The target is a YrhB domain-containing protein from Chromobacterium violaceum.

Target sequence: MKVEDALVMARDYIAKNIPPSSNGGRFVIVLDGIAEEDDGWFFPYQTEKFLETKDLQFSVVGNWPVFVSKDGRIGLRRFGAPFSPKLEE

Starting antibody Fv, numbered sequentially along each chain: VH: EVQLVESGGGLVRPGRSLRLSCTVSGFTVSSGDMSWVRQAPGKGLEWISFIGAGYPGGTKEYAASVKGRFTISRDDSKNIAYLQMNSLKTEDTAVYYCTRFNIHPDPGEDVEKRYVWGQGTTVTVSS VL: DIQMTQSPSSLSASVGDRVTITCRTSQDVSKYLAWYQQKPGKAPKLLIFDATSLFTGVPSRFSGSGSGTVFTLTISSLQPEDFAAYYCQQLRKLPVTFGQGTRLEIK

Predicted starting complex, target first:
């Protein structure tokens, strides 16, 4: 799996599973924060409003990034934690 | 106890590089936004860099005075934030503070965890 | 960027005086304003957060007021240990900016 394919999966996961922030609106992937591990990629996300305006009242903290494994599994993963969600395609 | 401890300051010639470390205690480094603030001798406080909470490589922002030369990062497994300073100039001479400013506290988060300053580490850039 | 202007830039006052420092912002920062005290050679110490809330352990002679674009820090009865620099900081927008500072000297 290429990172471009994983990004499409991560965007779809956010759209389906991560409701908009009451204050900052919909979530988008922070592209320059994408990190690769041996087994997949982390896709951090933040409110679109904060990223556009830099207004901290719209920022969200404590959210875990979307992780997409190279074998096609997807879910939220805290850094350093094991990852074993069901496979999604 | 909540604490930020800076290290890595020193005397360095212009054009060289230095990496500052901020060791975090009493909370997880990724649980809130982290910033670097500097103070040149006899001058006021200048925010210079920001890394957002919640993920590796979080949202990073820089003051115009350091953009392209400085890089903020953190290592969540070690609970350390970093400031990589490249192409240092004499005007970068300052005390550098590692800070946490969190205007969106977790439920029950104590206020002393929202506004945290380290003691500072001194960087002197001189021929 | 949001510019922060403190007035006065410096001030001499006597023990027991009431002192007021004003911070004006170039844009609305809502309640997201903090006040700090800084003594020579030390890191800034938080006095007031969210414009009006007194930080734990700070003496009750310190108070903050205002919202939006004009904010004040008041020391109701100045003490000798209050000799310091004072800074406001906005936390509404990046870059989070500081006022230029106010030096308070005790006569």
């Amino acid at each position: 799996m290429k990172v471009e394919d994983a990004l499409v999966m991560a965007r779809d996961y956010i759209a389906k599973n991560i409701p908009p922030s009451s204050n900052g609106g919909r979530f988008v992937i922070v592209l320059d924060g994408i990190a690769e591990e041996d087994d997949g990629w982390f896709f951090p996300y933040q409110t679109e409003k904060f990223l556009e305006t830099k207004d901290l009242q719209f920022s969200v903290v404590g959210n875990w990034p979307v992780f997409v494994s190279k074998d096609g599994r997807i879910g939220l993963r805290r850094f350093g934690a094991p990852f074993s969600p069901k496979l999604e395609e | 106890e909540v604490q930020l401890v800076e290290s890595g300051g020193g005397l360095v010639r212009p054009g060289r590089s230095l990496r500052l470390s901020c060791t975090v205690s009493g909370f997880t480094v990724s649980s809130g936004d982290m910033s670097w603030v500097r103070q040149a001798p006899g001058k006021g406080l200048e925010w210079i860099s920001f890394i957002g909470a919640g993920y590796p490589g979080g949202t990073k922002e820089y003051a115009a005075s350091v953009k392209g030369r400085f890089t903020i990062s953190r290592d969540d497994s070690k609970n350390i934030a970093y400031l990589q300073m490249n192409s240092l100039k004499t005007e970068d001479t300052a005390v550098y503070y590692c800070t946490r400013f969190n205007i969106h506290p977790d439920p029950g988060e104590d206020v002393e965890k929202r506004y945290v300053w380290g003691q500072g580490t001194t960087v002197t850039v001189s021929s | 960027d949001i510019q922060m202007t403190q007035s006065p830039s410096s001030l001499s006052a006597s023990v027991g005086d009431r002192v007021t420092i004003t911070c004006r912002t170039s844009q609305d920062v809502s309640k997201y304003l903090a006040w700090y005290q800084q003594k020579p050679g030390k890191a800034p110490k938080l006095l007031i957060f969210d414009a009006t809330s007194l930080f734990t352990g700070v003496p009750s002679r310190f108070s903050g007021s205002g919202s939006g674009t004009v904010f004040t820090l008041t020391i109701s009865s100045l003490q000798p240990e209050d000799f310091a620099a004072y800074y406001c900081q906005q936390l509404r927008k990046l870059p989070v900016t500081f006022g230029q500072g106010t030096r308070l000297e005790i006569k």

All structures, and all effects of substitutions on binding, are computed rather than measured.

Round 1 makes heavy A53E, heavy P56S and light Y32T. Heavy Ala53 touches target Val61, heavy Pro56 rests on target Ala35, Phe42 and Phe79, and light Tyr32 meets target Gln57. The set is predicted to be neutral, so the starting design remains the reference. Heavy Glu53 and Ser56 hydrogen-bond to the target backbone at Gly62 and Val60, perhaps offsetting the lost proline and tyrosine packing.

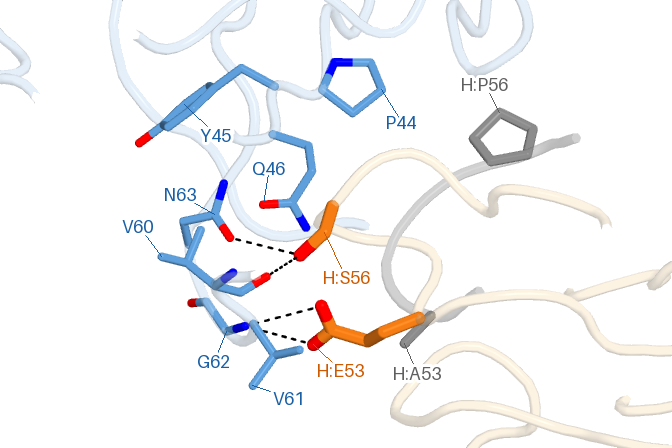
Heavy P56S and A53E near target Val60, Val61 and Gly62, with the old binder laid onto the new pose (old side chains gray, new orange, target blue). Only one of the repeated predictions is pictured each time, with dashes for its possible hydrogen bonds; the text goes by what most predictions agree on, which may be fewer bonds.

Round 2 tries heavy A53P and I103D, at positions touching target Val61 and Leu56, respectively. Computed binding goes down. The proline keeps its contact, but the aspartate only grazes target Leu56, whose backbone loses a hydrogen bond from heavy His104. A carboxylate probably suits this nonpolar neighbor poorly.

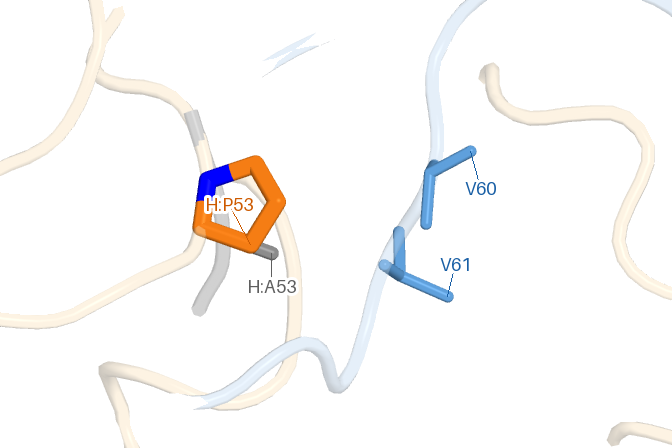
Heavy A53P beside target Val60 and Val61.

Round 3 combines heavy G52M, Y55R and T59Y. The glycine has no lasting contact, the tyrosine lies against target Pro44 and Pro65, and the threonine touches target Phe50. The predicted effect is positive, and this becomes the reference. Heavy Met52 reaches target Phe50, Ser59 and Val61, heavy Tyr59 covers target Phe50, Leu51 and Lys54, and heavy Arg55 keeps target Pro65. Larger side chains around target Phe50 plausibly bury more nonpolar surface.

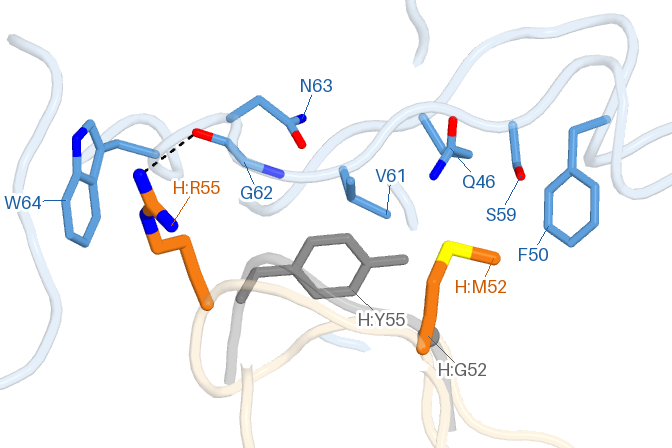
Heavy Y55R and G52M with target Phe50, Ser59, Val61 and Trp64.

Round 4 introduces heavy F50E with light R92H and L94D. Heavy Phe50 and light Leu94 both touch target Leu56, and light Arg92 forms a salt bridge with target Asp55. The combination is computed to be strongly unfavorable. No reliable complex emerges, so contacts cannot be read, though two new acids facing a hydrophobic patch are a likely burden.

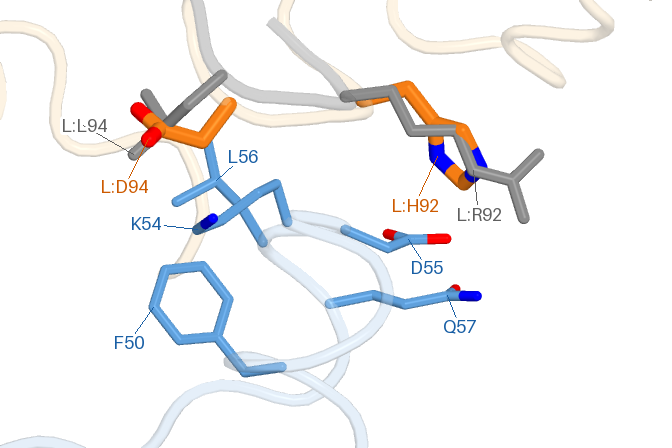
Light L94D and R92H laid onto the earlier pose, near target Phe50, Asp55 and Leu56.

Round 5 tests heavy F50Y, G54A and Y59R. The phenylalanine touches target Leu56, the glycine skims target Gly62, and the tyrosine covers target Phe50, Leu51 and Lys54. Computed binding drops sharply. The antibody again cannot be placed with confidence, leaving the cause unresolved.

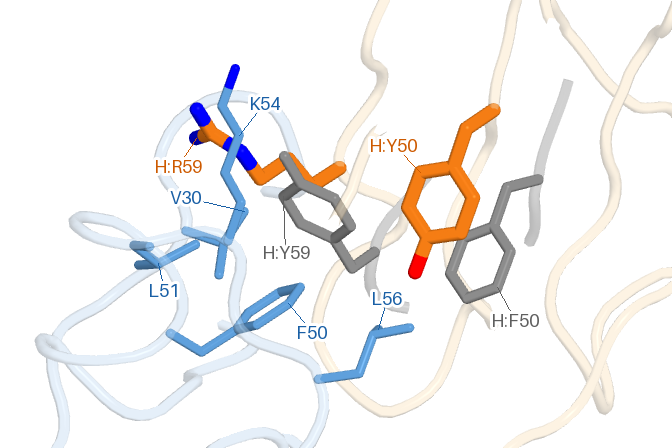
Heavy Y59R and F50Y with target Phe50, Leu51, Lys54 and Leu56.

Round 6 makes heavy M52D, P56K and H104D. The methionine contacts target Phe50, Ser59 and Val61, the proline target Phe79, and the histidine target Ser59 and Val61. These substitutions are predicted to be deleterious. Heavy Asp52 hydrogen-bonds to target Gln46 and heavy Lys56 pairs with target Glu37, while heavy Asp104 hardly engages. The new polar links apparently cannot replace the lost packing.

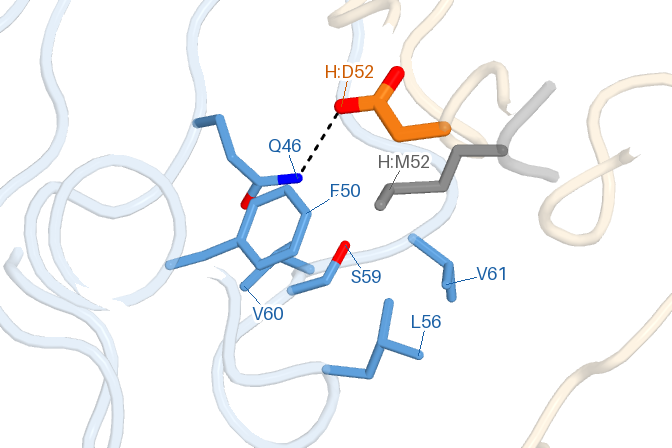
Heavy M52D among target Gln46, Phe50, Ser59 and Val61.

Round 7 restores two starting residues through heavy R55Y and Y59T. The arginine touches target Pro65, and the tyrosine target Phe50, Leu51 and Lys54. The predicted effect is negative. Heavy Tyr55 regains target Pro44, but heavy Thr59 reaches only target Phe50. Since heavy Met52 stays, at least one of its companions from round 3 appears to contribute.

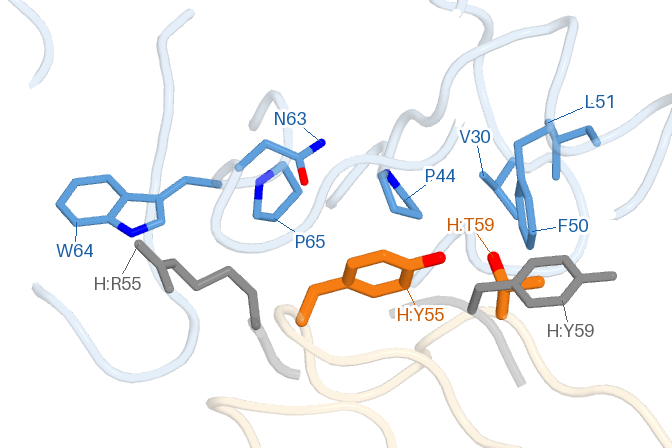
Heavy R55Y and Y59T near target Pro44, Phe50, Leu51 and Pro65.

Round 8 pairs heavy I103Y with light V96L. The isoleucine touches target Leu56, and the valine has no stable partner. Computed binding goes up, and both substitutions enter the reference. Heavy Tyr103 spans target Leu56 and Gln57, while light Leu96 just brushes target Leu56. The broader aromatic surface may explain the gain, although neither substitution is tested alone.

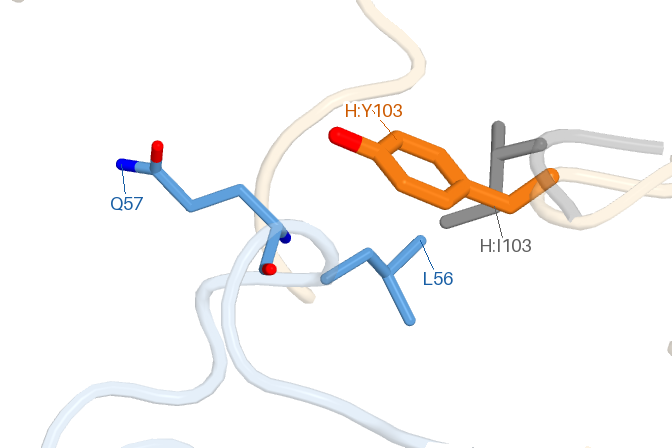
Heavy I103Y beside target Leu56 and Gln57.

Round 9 brings heavy G57K, heavy Y59N and light K93N. The glycine grazes target Gly33, the tyrosine covers target Phe50, Leu51 and Lys54, and the lysine lies along target Lys54 and Asp55. The result is computed to be unfavorable. Heavy Lys57 meets target Gly33 and light Asn93 bonds to the backbone of target Thr53, but heavy Asn59 retains only target Phe50. As in round 7, a shorter side chain here may cover too little.

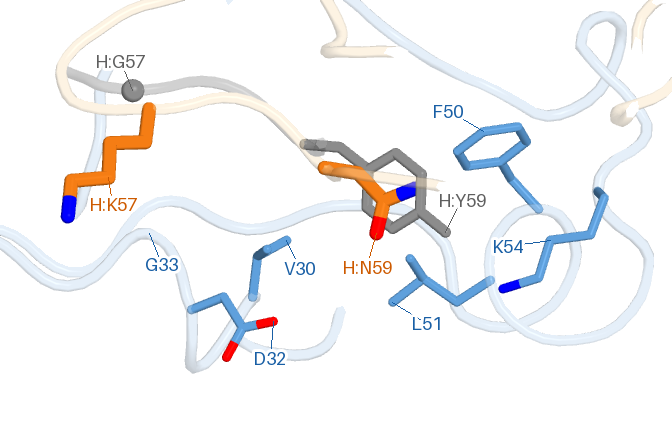
Heavy Y59N and G57K with target Gly33, Phe50, Leu51 and Lys54.

Round 10 applies heavy E109D with light K31N and T52S, all at positions without persistent target contacts. Computed binding is essentially unchanged, and the reference stands. The new residues also stay clear of the target, which probably explains the tolerance.

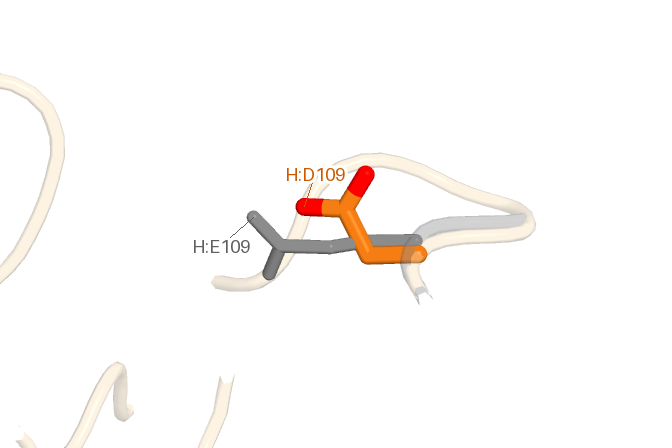
Heavy E109D, with no target residue close enough to draw.

Round 11 combines heavy A53I, heavy P56K and light R92Y. The alanine skims target Val61, the proline sits on target Ala35, Phe42, Pro65 and Phe79, and the arginine pairs with target Asp55. The set is predicted to be deleterious. Heavy Lys56 bridges to target Glu37 but keeps only Phe79 of that target patch, and light Tyr92 trades the salt bridge for a hydrogen bond to target Gln57. These losses may outweigh the closer fit of heavy Ile53 against target Val61.

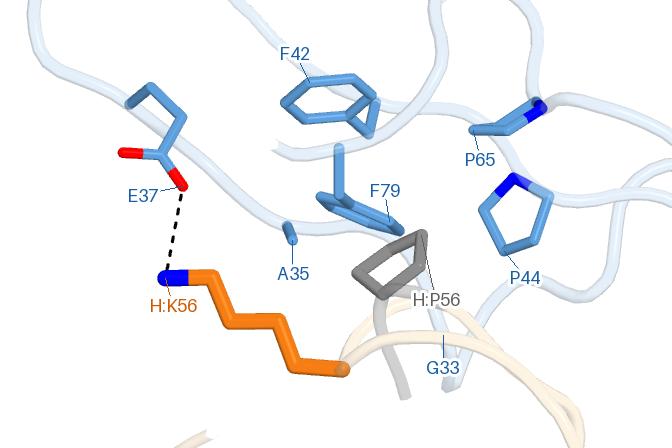
Heavy P56K near target Ala35, Glu37, Phe42 and Phe79.

Round 12 makes heavy S31A, G58P and E112H, replacing residues with no lasting target contact. The predicted effect is positive, and all three join the reference. None of the new residues engages the target, though packing on target Leu56 and Val61 increases elsewhere. Direct contacts do not explain the gain; the proline might stiffen heavy CDR2.

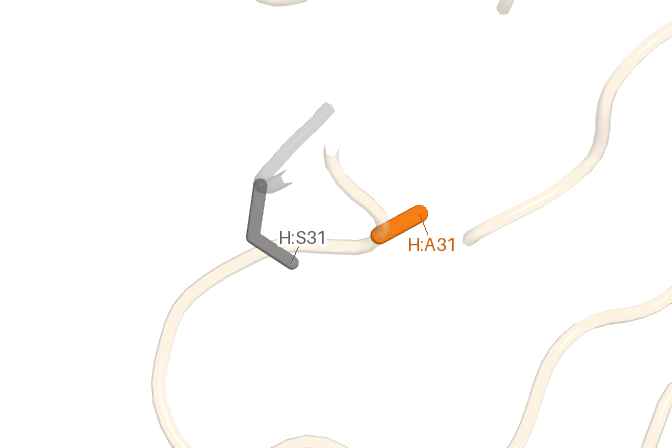
Heavy S31A, with the old binder laid onto the new pose and no target residue near enough to draw.

Round 13 tries heavy R55P and light L94V. The arginine now touches target Phe79, and the leucine side chain meets target Phe50 and Leu56. Computed binding falls steeply. Light Val94 no longer reaches target Phe50. Heavy Pro55 settles along target Gly62 to Pro65, while heavy Pro56 leaves target Ala35 and Phe42. Either the shorter reach or a shifted loop could be responsible.

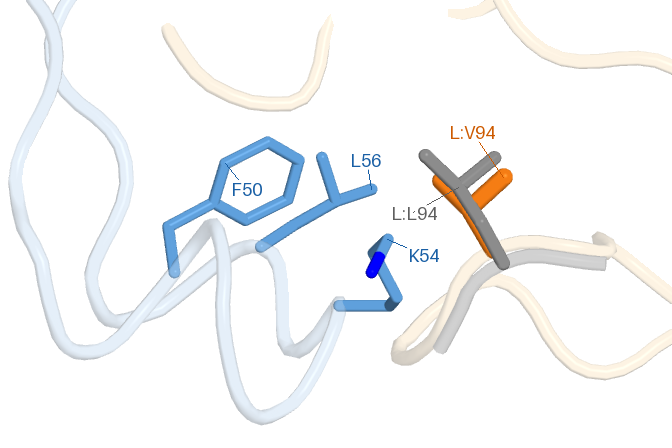
Light L94V with target Phe50, Lys54 and Leu56.

Round 14 revisits heavy A53P and E109D. The alanine grazes target Val61, and the glutamate has no steady partner. The pair is predicted to be neutral and is not kept. Heavy Pro53 gains packing on target Val61 as heavy Met52 loses it, perhaps an even exchange. This points toward heavy I103D as the liability in round 2, although the background differs.

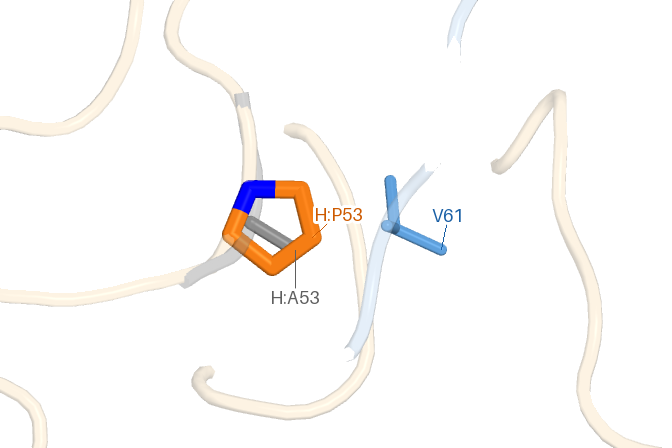
Heavy A53P next to target Val61.

Round 15 introduces heavy P56Y, Y103S and H104S. The proline contacts target Ala35, Phe42 and Phe79, the tyrosine target Leu56 and Gln57, and the histidine target Ser59 and Val61. The trio is computed to be highly unfavorable. Heavy Tyr56 keeps both phenylalanines and bonds to target Glu37, but the serines lose the hydrogen bonds to target Gln57 and Ser59 along with some packing. They are probably too short to anchor heavy CDR3.

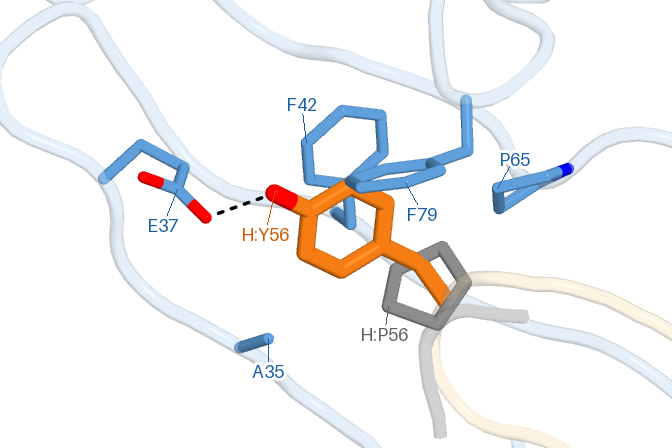
Heavy P56Y among target Ala35, Glu37, Phe42 and Phe79.

Round 16 tests heavy D33N, R55I and Y103T. The aspartate skims target Val61, the arginine touches target Phe79, and the tyrosine holds target Leu56 and Gln57. Computed binding goes down. Heavy Ile55 adds target Trp64, but heavy Thr103 loses target Gln57 and heavy Pro56 slips off target Ala35 and Phe42. Reduced coverage at both sites is a plausible cause.

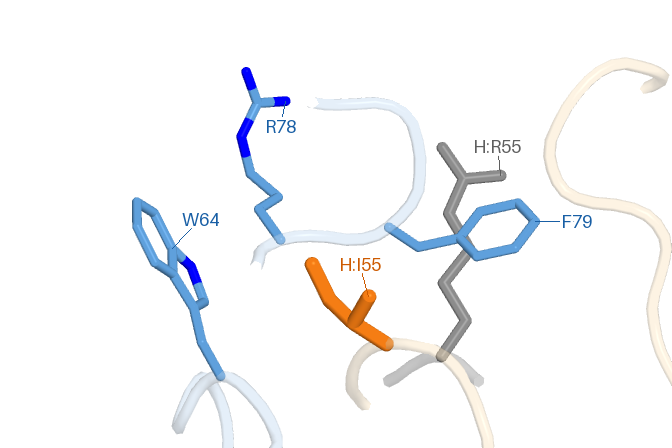
Heavy R55I near target Trp64, Arg78 and Phe79.

Round 17 makes heavy P56Y, heavy Y103I and light R92M. The proline rests on target Ala35, Phe42 and Phe79, the tyrosine bonds to the backbone of target Gln57, and the arginine pairs with target Asp55. The predicted effect is negative. Heavy Tyr56 shifts toward target Pro65 and Arg78. Heavy Ile103 and light Met92 preserve packing but lose that hydrogen bond and salt bridge, suggesting that nonpolar bulk alone is insufficient.

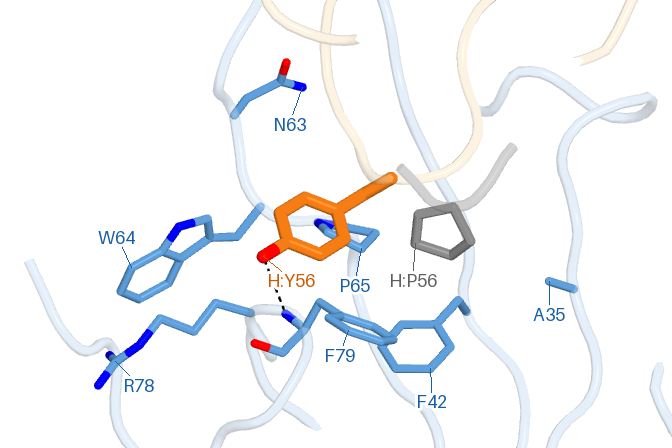
Heavy P56Y with target Phe42, Pro65, Arg78 and Phe79.

The best design is the reference from round 12, predicted to bind far better than the start. It carries heavy S31A, G52M, Y55R, G58P, T59Y, I103Y and E112H, plus light V96L.

Final sequence: VH: EVQLVESGGGLVRPGRSLRLSCTVSGFTVSAGDMSWVRQAPGKGLEWISFIMAGRPGPYKEYAASVKGRFTISRDDSKNIAYLQMNSLKTEDTAVYYCTRFNYHPDPGEDVHKRYVWGQGTTVTVSS VL: DIQMTQSPSSLSASVGDRVTITCRTSQDVSKYLAWYQQKPGKAPKLLIFDATSLFTGVPSRFSGSGSGTVFTLTISSLQPEDFAAYYCQQLRKLPLTFGQGTRLEIK

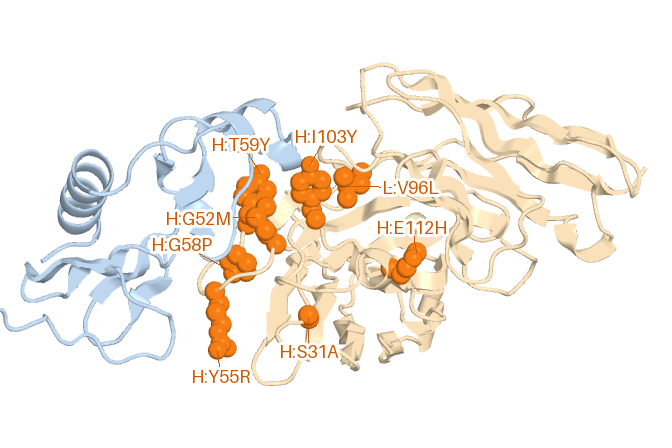
The final complex, with the target pale blue, the binder pale orange and side chains that differ from the start as orange spheres.

The predictions favor broad hydrophobic coverage of target Phe50, Leu56 and Val61, supplied by heavy Phe50, Met52 and Tyr59 and light Leu94. Beside this core, they favor side chains that both pack and make a polar link: heavy Tyr103 with target Gln57, heavy His104 with target Ser59, and light Arg92 with target Asp55. Compact heavy Pro56 suits the patch of target Ala35, Phe42 and Phe79, with heavy Arg55 alongside, although one variant with serine at heavy 56 is tolerated.

Because the substitutions come in groups, these individual preferences are inferences. The predictions argue against placing acids in the hydrophobic core, shortening heavy 59, 103 or 104 or light 94, and giving up packing for a salt bridge to target Glu37.